The target is the acyl carrier protein from Nocardia.

Target sequence: MSIEQAVRDDISGYLLAHYEIDLNELPPDTTVRDLGVDSLGLLAIANLIEKKYGFSMDDERLASVRTLSDLLEFIRLKSEEAEKAAPVGTE

Starting minibinder sequence: SLSRYERQAVLYEDLSALARDAFAGDPDVERKVVVAIRKARRLGVTDDEFARVLRAVHDKHKAKAGGDPLKQKRLRQLIMMILRAWDANA

Predicted structure:
């Protein structure tokens, strides 16, 4: 499982447990703030991922997240940046 | 030992003071965050109590920041310091 998919699964679980949001049942253009996820909620999600995976989620682009699609794209970009920056063995 | 209400009130006042310090640009705020969070852990503040207090502090100071980009940035940075400190001192 890729880091991106693992991060998506963790965020999906968090959103379901704490906000009763099922990503699979909502259009990707759904505005996260309309579902009750505000700037503090996004920071809590960022901290969760940073803690588990060790790459920084403290990024000004987080302030631009409006929709579920924006959140997932932000996660994809951060995961990709973390993978490119790491001096990783070939396994 | 303090009641659930009392320890939440202590944390609320401590974090509110830190938000004011952060808005003022206090260079010592990160150290003060660690001190406040270690105190909260010693008092037995639970994860649920911490989350409730953090929500209240965030909402109050977000309203005080208004549309001021510098205050918004300082609040965001403070919240991340608090979250990191809470996890690091579990």

All structures and binding effects described here are computed predictions, not measurements.

## Round 1: R55M and R84E

The binder receives R55M in helix 3 and R84E in helix 4, and the predicted effect is strongly negative. In the starting design, R55 forms a salt bridge with target D38 and rests against target L40, while R84 pairs with target E50. Methionine removes one positive charge, and glutamate reverses the other beside an acidic partner. Either could explain why the variant cannot be placed reliably on the target. The starting design remains the incumbent.

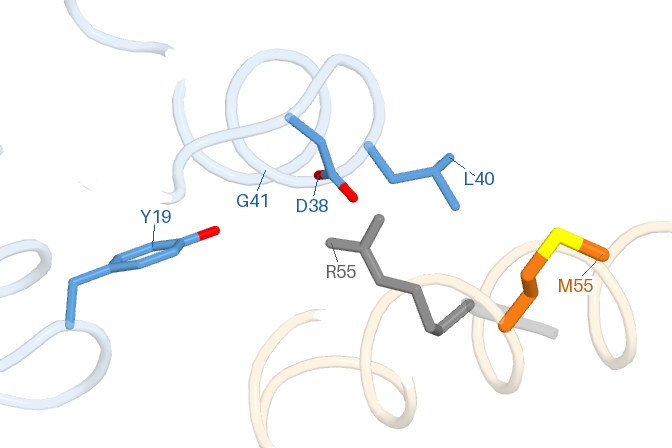
R55M near target Y19, D38, L40 and G41, with the old side chain in gray, the new one in orange and target residues in blue. Each close-up shows one of several predicted models, with close polar atoms joined by dashes; the text follows the consensus of the predictions, so the two can differ.

## Round 2: R55V

On its own, R55V is predicted to weaken binding, and it is dropped. Arginine offers a charged tip to target D38 and a long aliphatic stem to target L40. Valine is hydrophobic, but short and uncharged. No dependable complex emerges, which suggests that the position needs charge, reach or both.

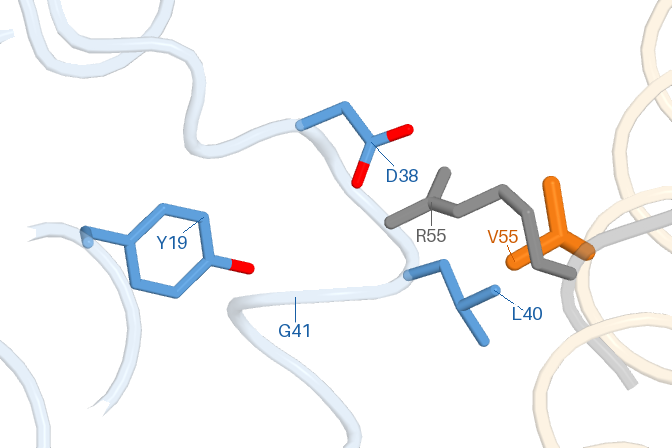
R55V beside target Y19, D38, L40 and G41.

## Round 3: R76V and M80R

Combining R76V and M80R in helix 4 brings a predicted loss, so the incumbent stays. Both original side chains lie against target L43, and M80 also meets target N47. Shortening one and charging the other may spoil the nonpolar cover over the leucine, although the new binding geometry is uncertain and the two effects cannot be separated.

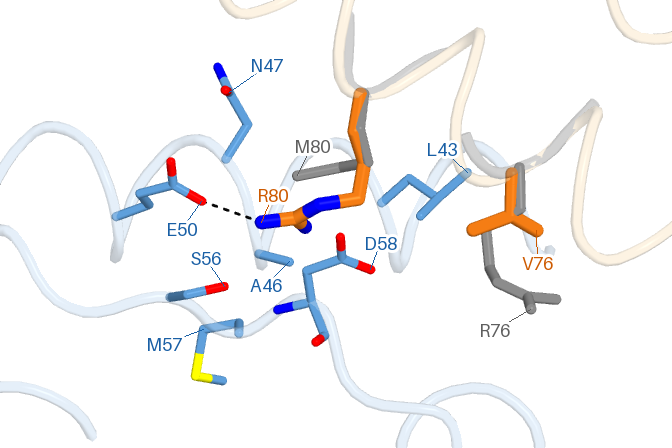
R76V and M80R with nearby target residues, including L43, N47, E50 and D58.

## Round 4: R55V and K62G

R55V returns alongside K62G, also in helix 3, and the pair is predicted to diminish binding sharply. The salt bridge to target D38 is again forfeited, and the discarded variant has no well-defined position on the target. Binder K62 only grazes target S39, yet the loss exceeds that of R55V alone, perhaps because glycine destabilizes the helix.

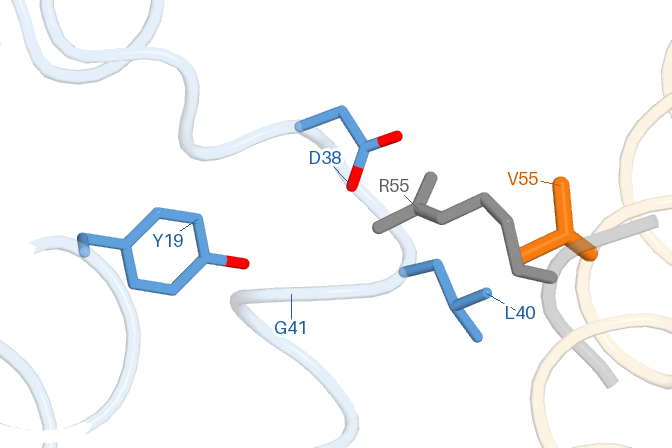
R55V shown with target Y19, D38, L40 and G41.

## Round 5: H58M and R76F

H58M in helix 3 and R76F in helix 4 together produce a large predicted loss. In the incumbent, H58 hydrogen-bonds to target S39 and leans on target L40, while R76 lies along target L43. Methionine is a poor replacement for that hydrogen bond, and a rigid phenyl ring may not fit where a flexible arginine does. With no trustworthy complex to inspect, the blame stays undivided, and neither substitution is kept.

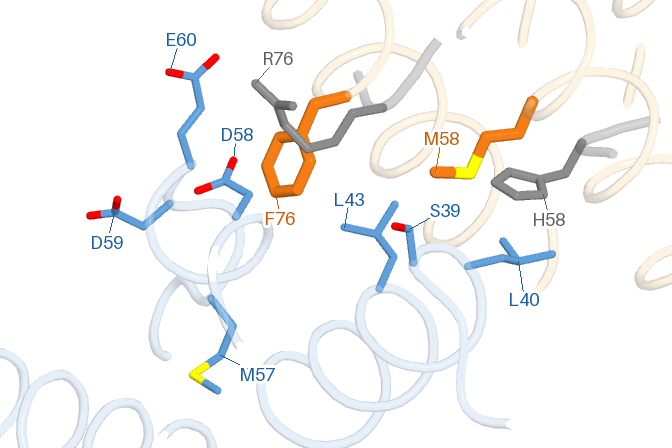
H58M and R76F among target residues including S39, L40, L43 and D58.

## Round 6: R84H

R84H, in helix 4, leaves predicted binding essentially unchanged. The salt bridge to target E50 disappears, and histidine merely brushes target N47. Elsewhere, binder R76 gains a salt bridge with target D58, and binder M80 comes against target E50. These adjustments may offset the missing ion pair, which appears dispensable here. The incumbent retains R84.

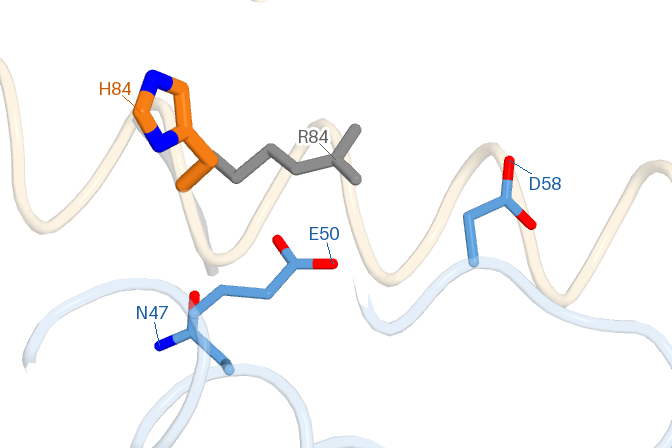
R84H with target N47, E50 and D58.

## Round 7: L54R

The helix 3 substitution L54R is predicted to weaken binding greatly and is rejected. Binder L54 makes a leucine-to-leucine contact with target L40. Arginine probably brings a charge into a spot where shedding water is costly, consistent with the lack of any convincing bound arrangement.

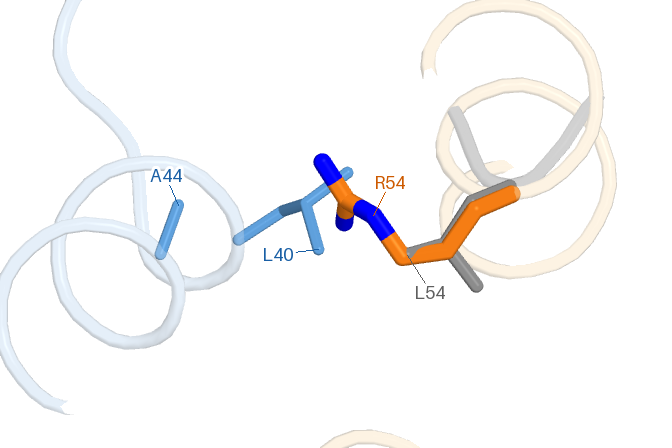
L54R laid onto the earlier design's pose, near target L40 and A44.

## Round 8: H58M and L83M

When H58M is paired with L83M in helix 4, the predicted effect is strongly negative. The incumbent, which stays, uses H58 against target S39 and L40, and L83 against target N47. The variant's placement is unresolved. Both designs containing H58M fare badly, which casts suspicion on the missing histidine, but neither isolates that substitution.

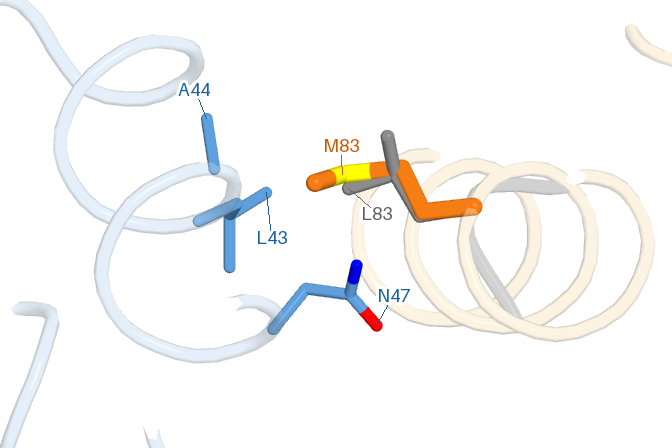
L83M superimposed on the earlier design's pose, with target L43, A44 and N47.

## Round 9: L83T and R84H

The neighboring substitutions L83T and R84H give a large predicted loss and are set aside. The original residues meet target N47 and E50, respectively, and their replacements yield no credible interface. Since R84H alone is about neutral, L83T is the likelier cause. Threonine is smaller, more polar and less suited to a helix than leucine.

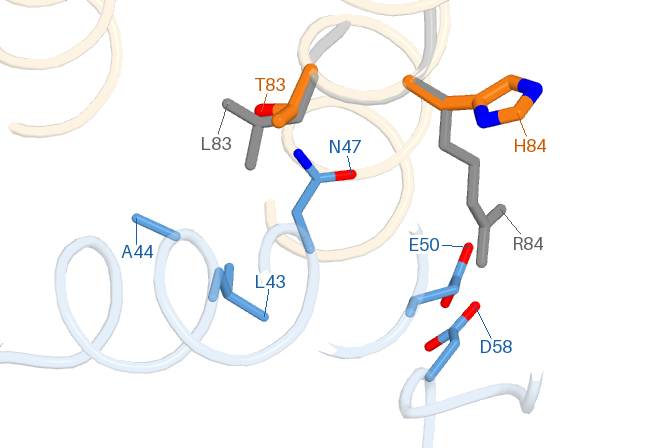
L83T and R84H laid onto the earlier design's pose, beside target L43, A44, N47, E50 and D58.

## Round 10: L54F and K73T

L54F in helix 3, together with K73T in helix 4, is predicted to diminish binding severely. Binder L54 touches target L40, whereas K73 has no consistent partner in the incumbent. An aromatic ring might be too bulky at position 54, but the complex is too uncertain to show this, and K73T may contribute. Neither is carried forward.

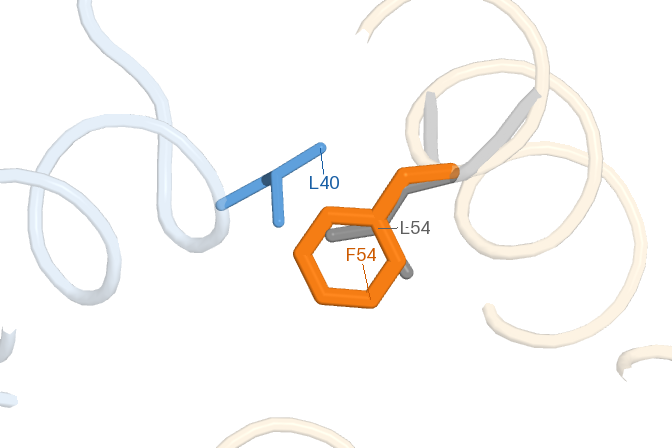
L54F overlaid on the earlier design's pose, next to target L40.

## Round 11: M80G and D87Q

With M80G and D87Q in helix 4, the predicted loss is large. Binder M80 covers target L43 and N47, while D87 hydrogen-bonds to that same N47 and forms a salt bridge with target K51. Glycine removes the packing side chain and may loosen the helix, and glutamine removes the charge. The variant finds no clear seat on the target, and the incumbent stands.

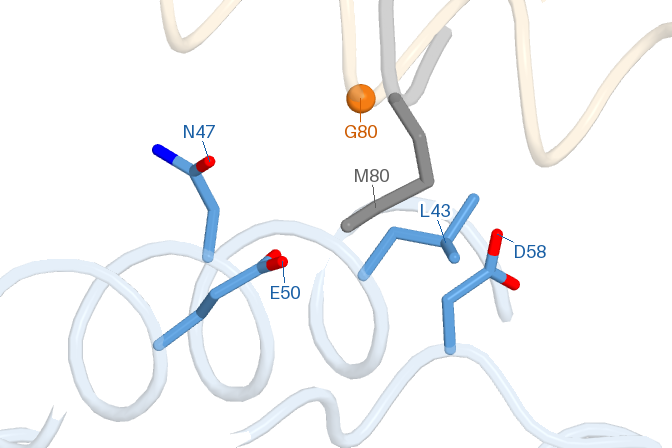
M80G with target L43, N47, E50 and D58.

## Round 12: H58V

The single substitution H58V has a negative predicted effect and is not retained. A valine side chain cannot hydrogen-bond to target S39 and has less reach from helix 3 toward target L40. Its actual contacts remain undetermined, but it shares with methionine the lack of a polar ring, suggesting that histidine's combination of packing and hydrogen bonding matters.

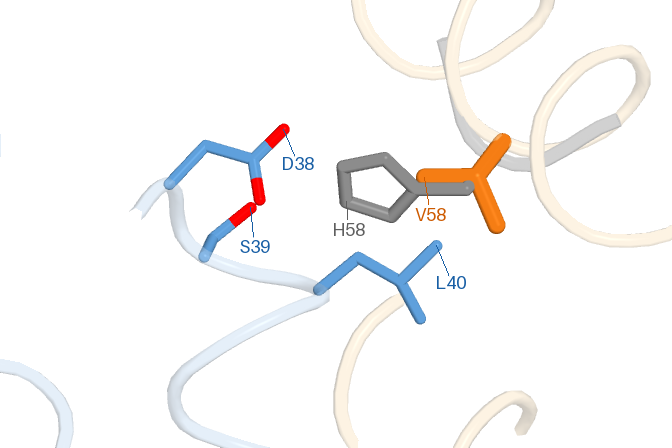
H58V near target D38, S39 and L40.

## Round 13: L83F

L83F, in helix 4, is predicted to strengthen binding. Where leucine meets only target N47, phenylalanine spreads across target L40, L43, A44 and N47, and binder M80 gains contact with target D58. The broad ring seems to fill a largely nonpolar stretch of the target helix that leucine leaves uncovered. The methionine and threonine tried earlier offer no such flat surface. This variant becomes the incumbent.

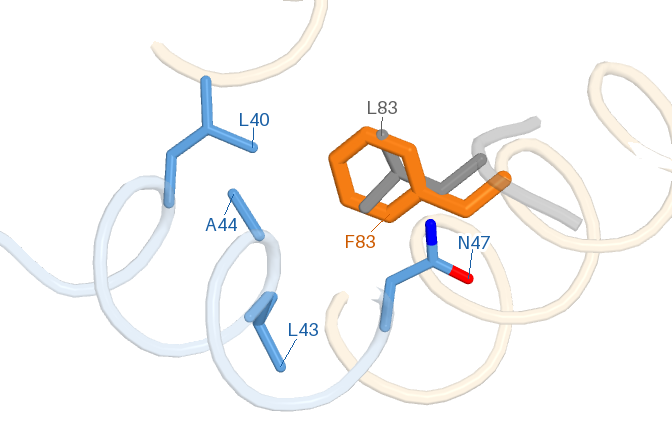
L83F against target L40, L43, A44 and N47.

## Round 14: I79F

Adding I79F, one helical turn from binder F83, is predicted to weaken binding. Isoleucine contacts target L43, but phenylalanine turns to target L40 instead, while binder R76 picks up a contact with target D59. The exchange may uncover L43 in favor of a leucine that is already well surrounded. The incumbent keeps I79.

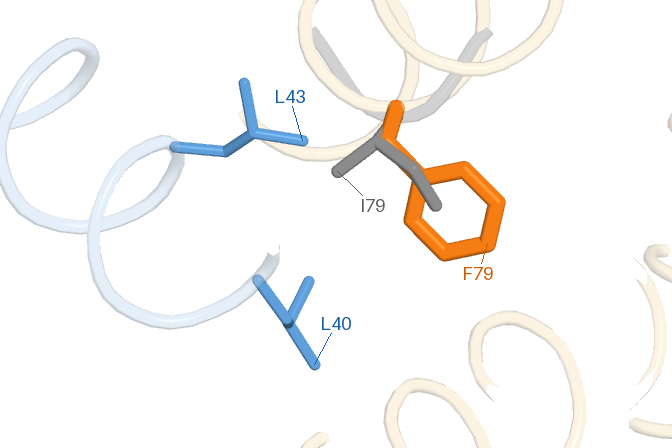
I79F with target L40 and L43.

## Round 15: F83A

A large predicted loss follows F83A. Alanine's methyl group cannot span the target surface from L40 to N47 as the ring does, and the binder no longer takes up a reliable orientation. This supports the inference that position 83 needs ample hydrophobic surface, and F83 stays.

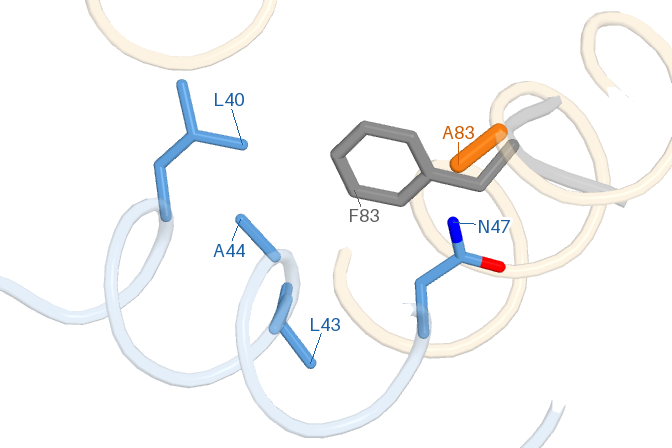
F83A laid onto the earlier design's pose, facing target L40, L43, A44 and N47.

## Round 16: K60R and D87N

K60R in helix 3 and D87N in helix 4 are together predicted to boost binding. Binder position 60 has no lasting target contact before or after. Asparagine at 87 preserves the hydrogen bond to target N47 and the packing against target K51, but gives up the salt bridge to that lysine. Binder K62 also comes near the like-charged target R33. These contacts do not explain the gain, and neither substitution can be credited alone. Both join F83 in the new incumbent.

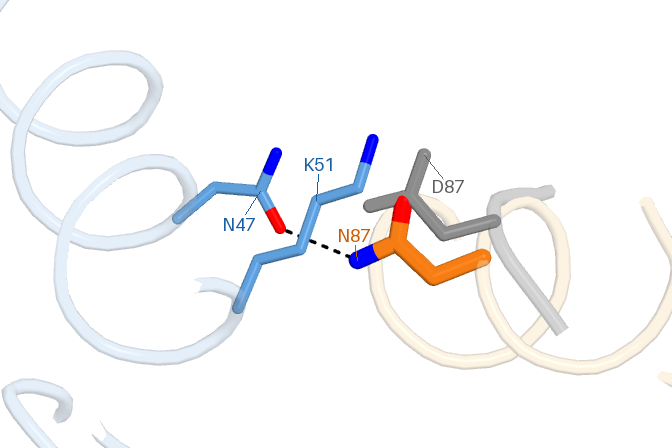
D87N beside target N47 and K51.

## Round 17: Q8E

The predicted effect of Q8E, in helix 1, is neutral. Neither glutamine nor glutamate engages the target steadily, which fits the outcome. The close approach of binder K62 to target R33 disappears without evident benefit, and the incumbent is unchanged.

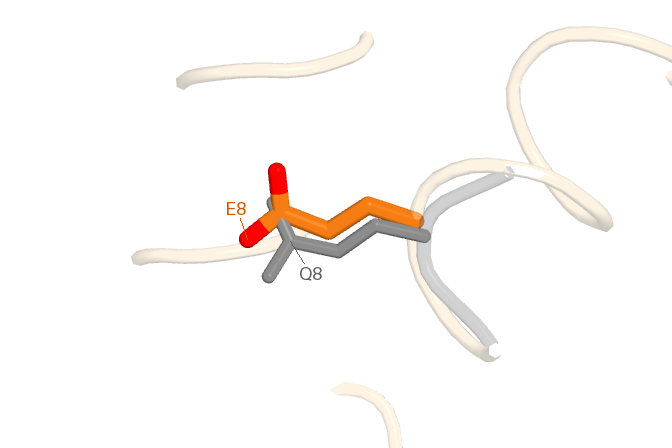
Q8E, with no target residue close enough to be drawn.

## Round 18: R84Q and N87L

R84Q and N87L, both in helix 4, are predicted to weaken binding substantially. In the incumbent, R84 forms salt bridges with target E50 and D58, and N87 hydrogen-bonds to target N47 while resting against target K51. Glutamine lacks the charge and leucine the hydrogen-bonding group, and no secure complex is found. The earlier tolerance of R84H points tentatively to N87L, although that result involves another residue in another background. Both substitutions are discarded.

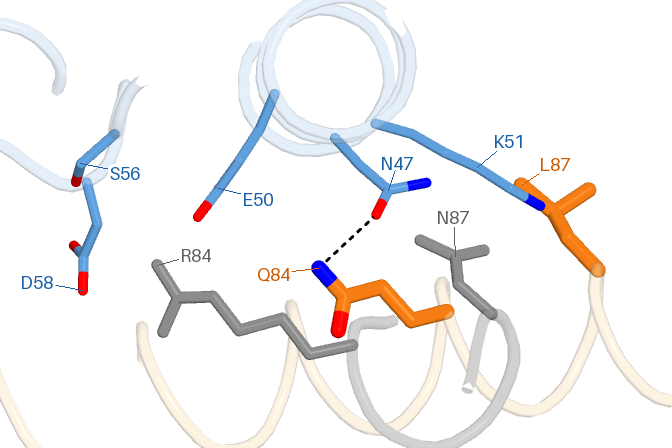
R84Q and N87L with target N47, E50, K51, S56 and D58.

## The final design

The best design is the incumbent from round 16, which carries K60R, L83F and D87N and shows a large predicted gain over the start.

Final sequence: SLSRYERQAVLYEDLSALARDAFAGDPDVERKVVVAIRKARRLGVTDDEFARVLRAVHDRHKAKAGGDPLKQKRLRQLIMMIFRAWNANA

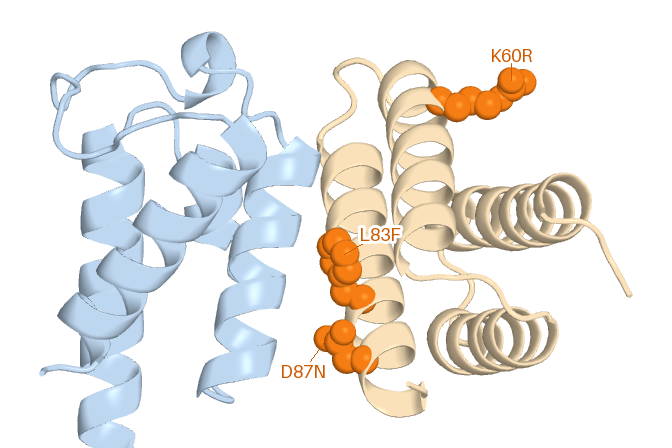
The whole final complex, with the target in pale blue, the binder in pale orange and the side chains that differ from the start as orange spheres.

## What the target wants from a binder

The predictions favor a binder that covers the target's helical patch of L40, L43, A44 and N47 with well-fitted side chains. Phenylalanine is the best residue tried at binder position 83. Around it, the favored residues are the aliphatic L54, I79 and M80, along with the long side chain of R76, although the evidence for positions 76 and 80 comes only from paired substitutions.

At the polar edges, the predictions favor arginine at binder position 55 for target D38, histidine at 58 for target S39, and a hydrogen-bonding residue at 87 for target N47, with asparagine doing best in the company of R60. Binder R84 complements target E50 and D58, though histidine is tolerated there in the starting design. The final model also links binder K62 to target S39 and binder K73 to target E60, but neither lysine is tested alone.

The predictions disfavor a small residue at binder position 83, arginine at 54, valine at 55 or 58, and phenylalanine at 79. Glycine in the contact helices appears only in pairs with large predicted losses. Added hydrophobic bulk seems to help where it extends coverage of the target while preserving the contacts already there.